Designing a minibinder against a Raoultibacter RelE/ParE family toxin

The binder covered an exposed face of beta strands and the short helices and loops beside it, on a type II toxin-antitoxin system RelE/ParE family toxin from Raoultibacter. This surface combined aromatic and aliphatic side chains with a lysine on one side and an acidic rim on another.

Target sequence: MTVVKRTGTFNENVLAKVDSIRVLNEIERKIILLETVPSLGANDLPASIQHRFGTNVRRIVCPPFLIIYEYFEDADVVIVYDLIHGRQAY

Starting binder sequence: VSVSLEEIRAAMRAEDGDRIQELADRYAEAAKEKYKHRKDEIALHAEALTRGLYRSRRRGRVSRDVWRLLDKVDRLEAELVALQ

Folding the sequences together gives this model.
Amino acid sequence: MTVVKRTGTFNENVLAKVDSIRVLNEIERKIILLETVPSLGANDLPASIQHRFGTNVRRIVCPPFLIIYEYFEDADVVIVYDLIHGRQAY
Amino acid sequence: VSVSLEEIRAAMRAEDGDRIQELADRYAEAAKEKYKHRKDEIALHAEALTRGLYRSRRRGRVSRDVWRLLDKVDRLEAELVALQ
Repeated sequence: MTVVKRTGTFNENVLAKVDSIRVLNEIERKIILLETVPSLGANDLPASIQHRFGTNVRRIVCPPFLIIYEYFEDADVVIVYDLIHGRQAY
Repeated sequence: VSVSLEEIRAAMRAEDGDRIQELADRYAEAAKEKYKHRKDEIALHAEALTRGLYRSRRRGRVSRDVWRLLDKVDRLEAELVALQ
């Protein structure tokens, strides 16, 4: 299984922005899913996010949020970078 | 014992598997100490780089993801210095 790691920024933004248990559970479910399907997310992020994290970042939608992550296939690791509100990403 | 990322890059360019293994062992120890007790972005990328170096040696080929991780660690280190 792929190792999935979360940055402090991601953890802080979950605590600061997510106020629904239902949404929180969906976020956790998607993070767990990355252990088996690390390429799940789309790589269609805007240039400002790509400038911060590189051109290989992916996103998973957990309304109203996006989970921003990168998959390093040859290292077999996912780094989860951030949780942002979908309205603020685009 | 410290390891410069340029030493690792040179070994990868040379496709010198024995040198890569030596540098991976040294980097793993140095990075473990340098970033212990951290979960920030640079610590996580250093862990990923270590994992990538060992996996590249085991597979016997130079990994594009290891090149990306080297560049990412360099960029994150530079950003950290710039914020001080």

All structures and binding outcomes here came from computational prediction, not measurement. The 84-residue binder met the target mainly through its third and fourth helices. Every change was made in the binder, and each trial was compared with the parent sequence, the best design up to that point.

The first trial was Glu41Lys/Gly52Asn, both in helix 3. Glu41 had rested on target Tyr81, while Gly52 grazed target Ala75. The pair was predicted to weaken binding greatly. No reliable pose emerged, so the charge reversal and the added bulk remained equally suspect.

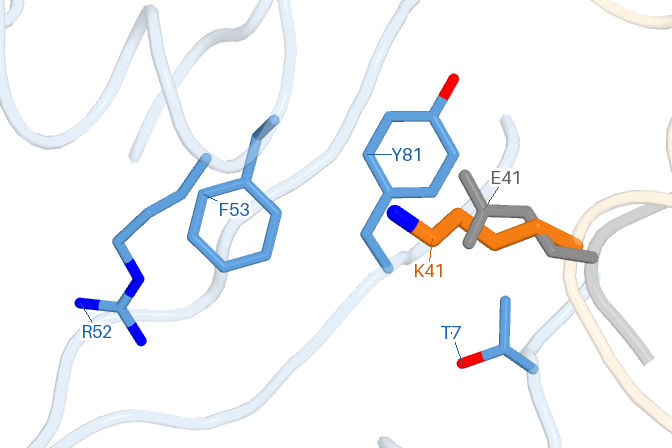
Glu41Lys near target Thr7, Arg52, Phe53 and Tyr81, with the old side chain gray, the new one orange and target residues blue. Dashes in these pictures mark polar contacts in a single prediction; only those that persist from model to model count as bonds in the text.

Ala10Asp/Ile20Leu/Lys39Glu altered two helical positions without steady target contact and a loop lysine that brushed target Arg6, Thr7 and Gly8. This variant outperformed in silico and became the parent sequence. Glu39 formed a backbone-to-backbone hydrogen bond with target Gly8, and binder Lys72 gained one to target Tyr81. An acid may have suited the neighborhood of target Arg6 better than a lysine, though its contribution was not isolated.

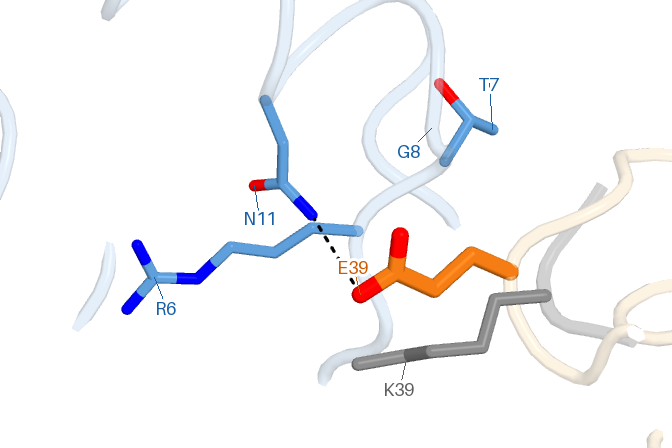
Lys39Glu beside target Arg6, Thr7, Gly8 and Asn11.

Arg51Phe/Arg59Lys/Asp65Asn addressed the acidic rim. Arg51 had bonded to the backbone of target Ala75 and paired with Asp76, Arg59 had paired with target Asp74, and Asp65 had lain on target Phe72 and Asp74 while bonding to the Glu73 and Asp74 backbone. The changes were expected to hurt badly. The complex could not be modelled with confidence, perhaps because so much of one polar network was disturbed.

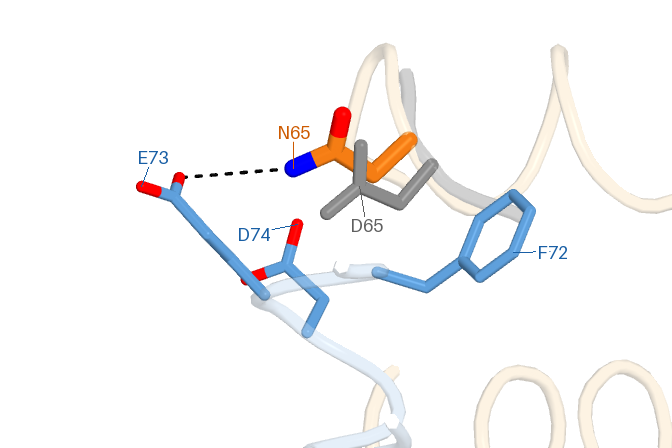
Asp65Asn with target Phe72, Glu73 and Asp74.

Arg51Ile/Ser63Arg replaced that same Arg51 and a loop serine hydrogen-bonded to target Asp74. It underperformed in silico. Ile51 still touched target Ala75 but could make no polar side-chain bonds. Arg63 formed a salt bridge with target Asp74, while binder Arg55 and Arg59 lost their bonds to that residue, so the new arginine may simply have displaced existing partners.

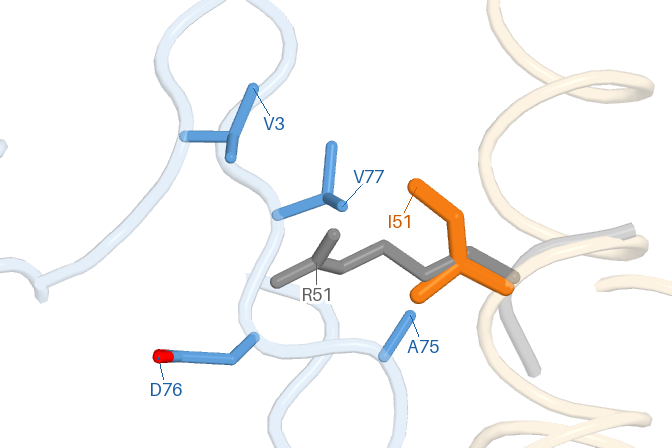
Arg51Ile among target Val3, Ala75, Asp76 and Val77.

In helix 4, Asp65Asn/Lys72Ala changed the backbone-binding aspartate together with a lysine that bonded to target Glu70 and Tyr81. Binding was predicted to weaken sharply, and no dependable pose was found. Alanine could not have replaced the salt bridge to target Glu70, although Asn65 may also have contributed.

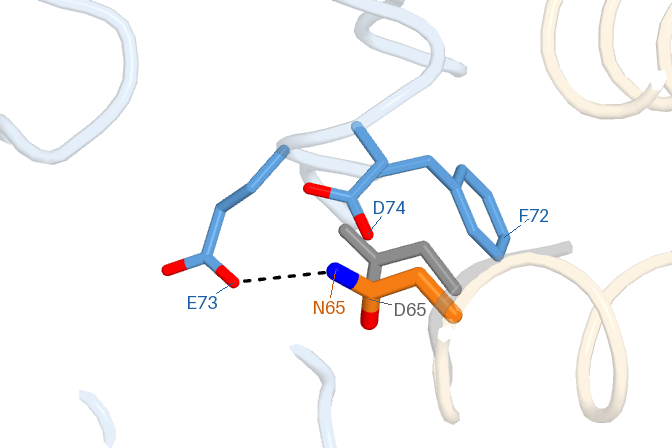
Asp65Asn next to target Phe72, Glu73 and Asp74.

Next came Arg55Met/Leu76Asn. In helix 3, Arg55 had bonded to the backbone of target Asp74 and leaned on Ala75; Leu76, in helix 4, had no steady target contact. The pair was predicted to strengthen binding greatly and was carried forward. Met55 only skimmed the rim, but binder Glu41 reached target Phe53, Arg68 bonded to the target Tyr71 backbone, and Lys72 settled against target Phe72. Although binder His45 left target Ile79 and Lys72 lost its bond to target Tyr81, the helices may have seated better overall. Neither change could be credited alone.

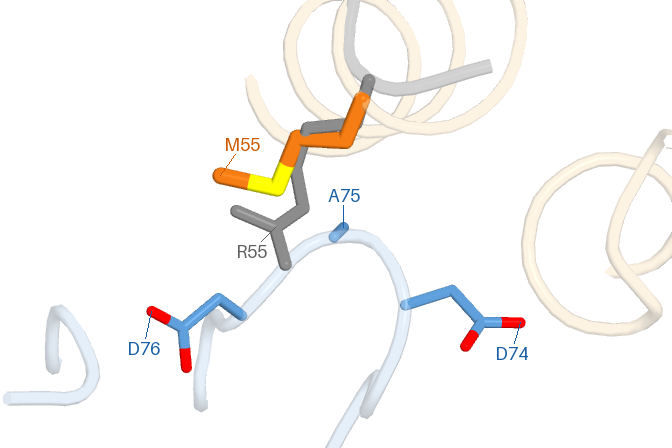
Arg55Met near target Asp74, Ala75 and Asp76.

Glu47Asp/Ala48Lys/Arg51Tyr ran along helix 3. Glu47 had paired with target Lys5, Ala48 had lightly touched target Ala75, Val77 and Ile79, and Arg51 had bonded to the target Ala75 and Asp76 backbone. The variant underperformed heavily in silico, with no trustworthy pose. A shorter acid may have fallen short of its partner, and a lysine probably fitted poorly over nonpolar side chains.

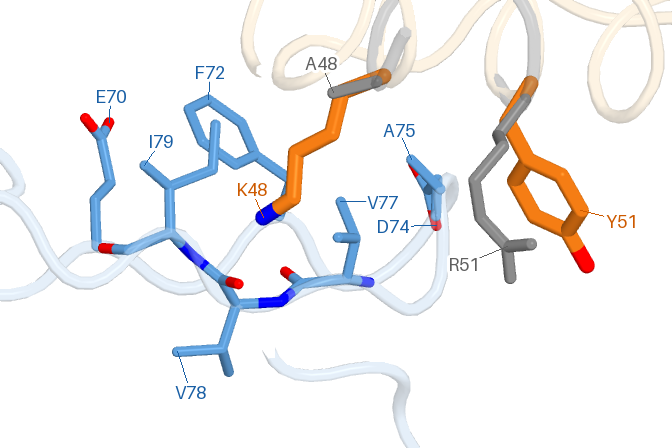
Arg51Tyr and Ala48Lys laid onto the parent's pose, near target Phe72, Ala75, Val77 and Ile79.

Asp65His/Arg68Asn took on neighboring turns of helix 4. Asp65 had held the rim's backbone, while Arg68 lay against target Asn56 and Phe72, paired with Glu70 and bonded to the Tyr71 backbone. These changes were expected to hurt severely. The placement became uncertain, plausibly because asparagine lacked arginine's reach and charge, or because histidine fitted the rim poorly.

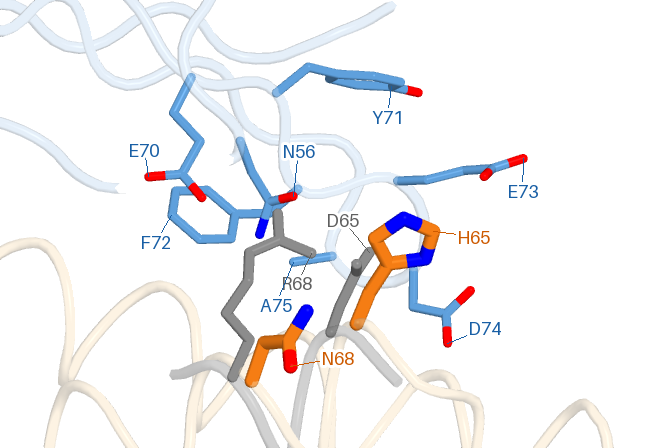
Asp65His and Arg68Asn with target Asn56, Glu70, Tyr71, Phe72 and Asp74.

In Glu41Trp/Leu44Asp/Arg75Val, the old glutamate had touched target Phe53 and Tyr81, the leucine had covered target Lys5, Thr7 and Ile79, and the arginine had bonded to the target His51 backbone. A large weakening of binding was predicted, without a credible pose. Putting a carboxylate on a largely nonpolar patch was one likely cost.

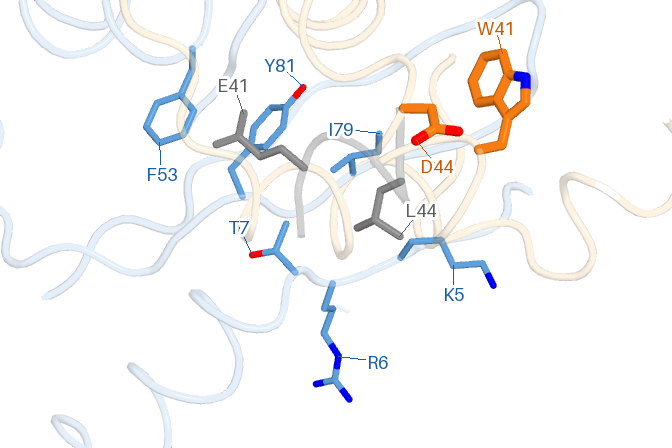
Glu41Trp and Leu44Asp laid onto the parent's pose, near target Lys5, Thr7, Phe53, Ile79 and Tyr81.

Leu44Val/Asp65Met/Lys72Val shortened that leucine, replaced the rim-binding aspartate, and removed a lysine that touched target Phe72, Glu70 and the Phe53 backbone. It underperformed by a wide margin in silico. No pose was convincing, but neither methionine nor valine could have reproduced the lost polar bonds.

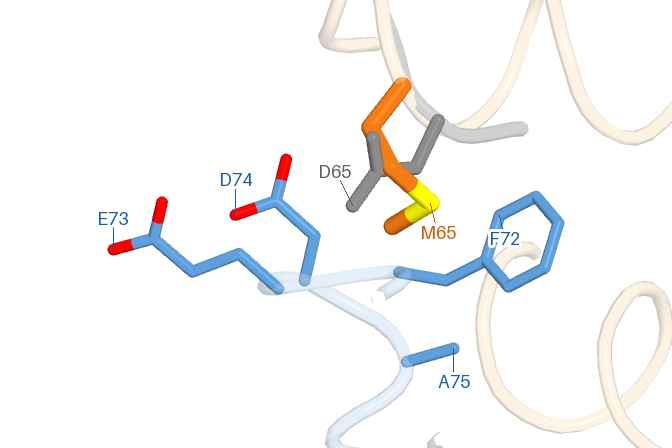
Asp65Met laid onto the parent's pose, with target Phe72, Glu73, Asp74 and Ala75.

Glu41Arg/Leu69His involved residues facing aromatic rings: target Phe53 and Tyr81 for Glu41, and target Phe72 for Leu69. The pair was expected to hurt considerably. Arg41 lay on target Thr7 and Tyr81 and bonded to the Arg52 backbone, and His69 still met target Phe72. However, binder Arg51, Ser63 and Lys72 each gave up contact, and a polar histidine may have been a poorer cover for phenylalanine.

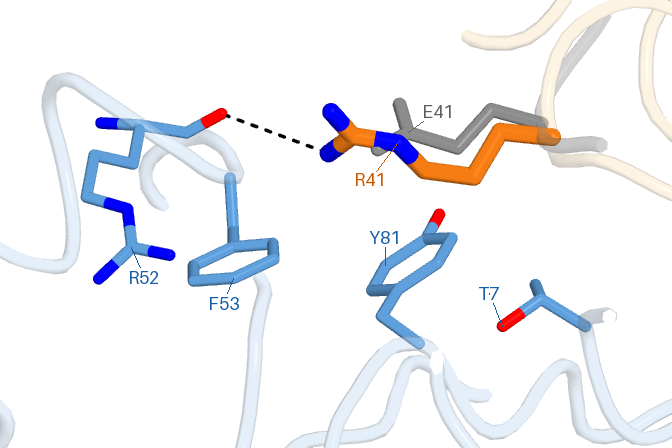
Glu41Arg among target Thr7, Arg52, Phe53 and Tyr81.

Ser63Asn/Asp65Asn changed two residues touching target Asp74, with Asp65 binding the rim's backbone despite the like charge nearby. Binding was predicted to weaken markedly. Both asparagines bonded to target Asp74, but Asn65 no longer held the backbone or touched target Phe72, and binder Arg75 lost target His51. The carboxylate's grip on the backbone seems to have been worth more than relief from repulsion, though Asn63 could share the blame.

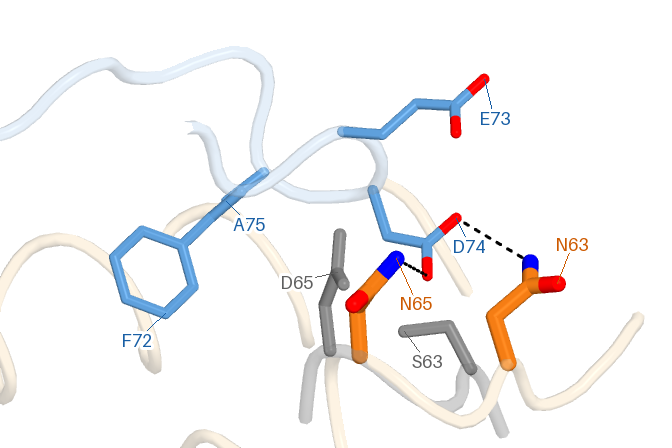
Asp65Asn and Ser63Asn with target Phe72, Glu73, Asp74 and Ala75.

Glu41Leu/Arg68Glu replaced the glutamate on target Phe53 and Tyr81 and the arginine paired with target Glu70. In silico it underperformed drastically, and its position on the target was unresolved. Turning a salt bridge into an encounter between acids offered a likely explanation.

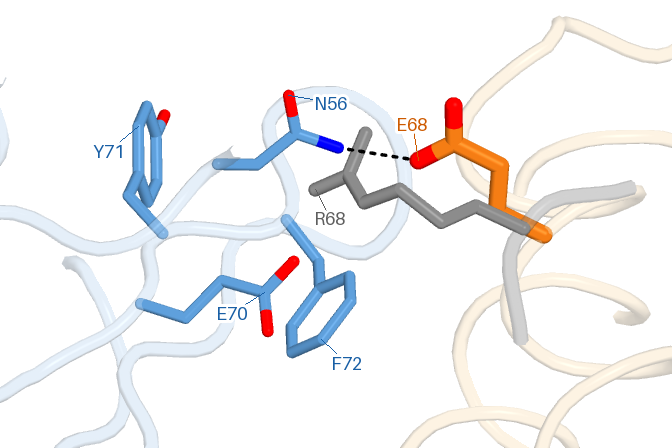
Arg68Glu near target Asn56, Glu70, Tyr71 and Phe72.

Glu41Phe/His45Leu altered successive turns of helix 3 that both rested on target Tyr81, with His45 also hydrogen-bonding to it. The changes were expected to hurt greatly and yielded no reliable complex. The tyrosine may have needed a polar partner, which neither replacement supplied.

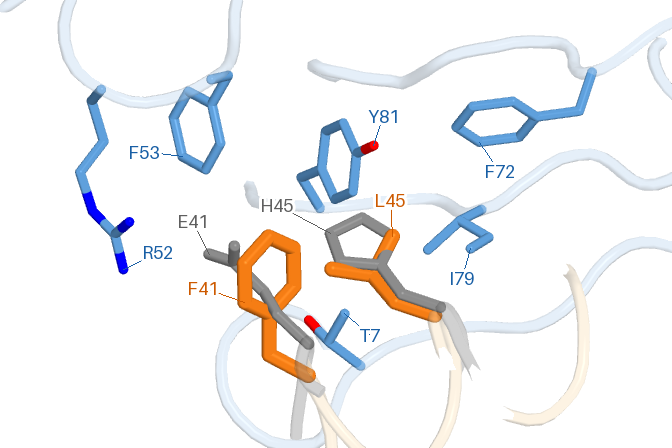
Glu41Phe and His45Leu near target Phe53, Phe72, Ile79 and Tyr81.

Glu41Asn/Arg75Leu shortened the glutamate on those target rings and removed the arginine bonded to the target His51 backbone. The prediction was for much weaker binding. Asn41 only grazed target Thr7 and Tyr81, and Leu75 made no steady contact, suggesting that this edge needed long side chains to span the gap.

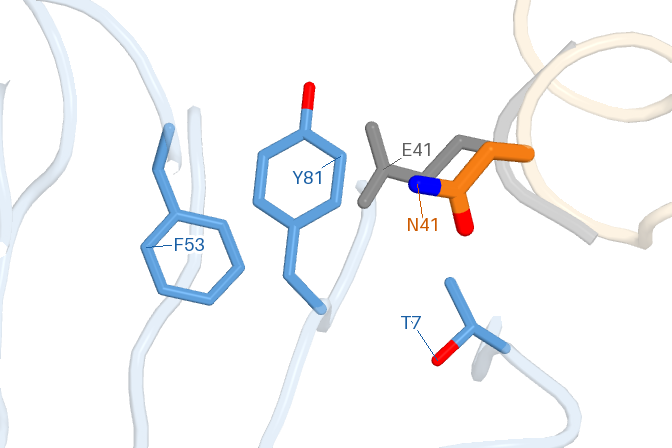
Glu41Asn beside target Thr7, Phe53 and Tyr81.

Tyr27Phe/Arg64Asp changed a helix 2 tyrosine with no steady target contact and a helix 4 arginine that brushed target Asp74. The pair was expected to help and entered the parent sequence. Neither new residue steadily touched the target. Binder Glu39 packed against target Gly8 while some packing elsewhere disappeared, so the contacts did not explain the gain. An aspartate near the start of a helix might have stabilized the binder itself.

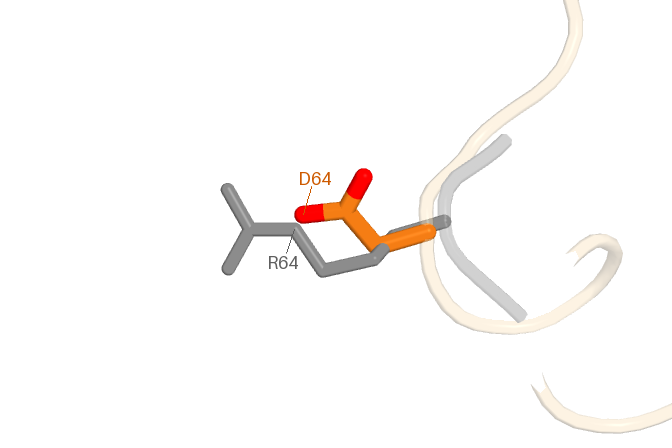
Arg64Asp, with no target residue close enough to draw.

In Glu39Asn/Leu44Glu/His45Leu, Glu39 had held target Gly8, Leu44 had covered target Lys5, Thr7 and Ile79, and His45 now touched target Ile79 as well as bonding to Tyr81. The variant underperformed substantially in silico. Asn39 added bonds to target Thr9 and Glu12, and Glu44 kept the leucine's neighbors, but Leu45 lost target Tyr81. That loss and a partly buried charge at binder position 44 probably outweighed the new bonds.

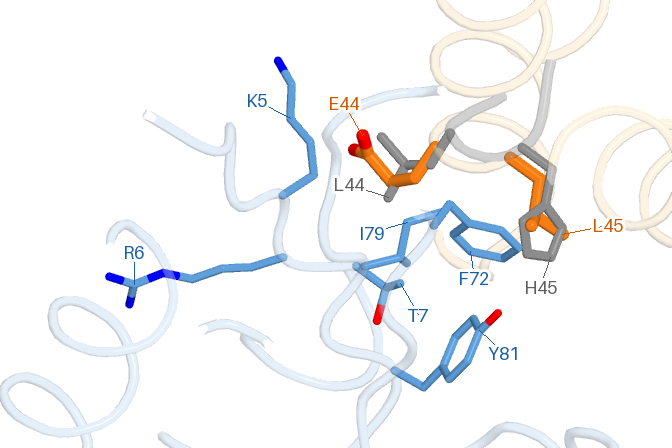
Leu44Glu and His45Leu near target Lys5, Thr7, Phe72, Ile79 and Tyr81.

Arg13Glu/Glu39Asp/His45Leu combined a helix 1 position lacking steady target contact with the glutamate on target Gly8 and the histidine on target Ile79 and Tyr81. It was predicted to weaken binding. Glu13 stayed clear of the target and Asp39 preserved its predecessor's contacts, whereas Leu45 traded target Tyr81 for Phe72. The missing hydrogen bond was the most visible suspect.

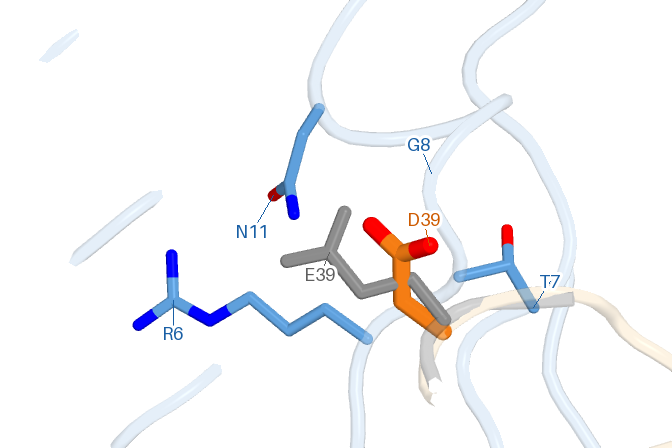
Glu39Asp with target Arg6, Thr7, Gly8 and Asn11.

The best design carried Ala10Asp/Ile20Leu/Tyr27Phe/Lys39Glu/Arg55Met/Arg64Asp/Leu76Asn. It far outperformed the starting binder in silico, with a confidently modelled interface.

Final binder sequence: VSVSLEEIRDAMRAEDGDRLQELADRFAEAAKEKYKHREDEIALHAEALTRGLYMSRRRGRVSDDVWRLLDKVDRNEAELVALQ

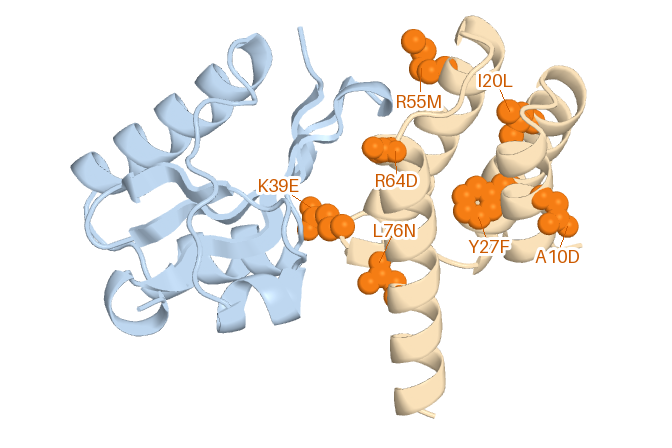
The final complex, with the target pale blue, the binder pale orange and side chains differing from the start as orange spheres.

Because changes always came in groups, the preferences at single positions remained inferences. Over the strands, the predictions favored nonpolar binder Leu44 on target Thr7 and Ile79, Leu69 on target Phe72, and hydrogen-bonding His45 and long, acidic Glu41 at target Tyr81. Binder Glu47 supplied the countercharge for target Lys5, and the backbone of binder Glu39 held target Gly8.

Toward the rim and neighboring helix, they favored long basic side chains: binder Arg68 and Lys72 at target Glu70, Arg59 at target Asp74, and Arg75 at the target His51 backbone. Small polar Ser63 and the carboxylate of Asp65 completed the binder's hold on the rim. Every variant replacing binder Arg51 also fared worse, although it had no steady contact in the final model.

The predictions argued against acids at binder positions 44 and 68, leucine at 45, and neutralizing Asp65 merely because it sat near other acids. They favored leaving this central network intact and varying its margins and the supporting helices.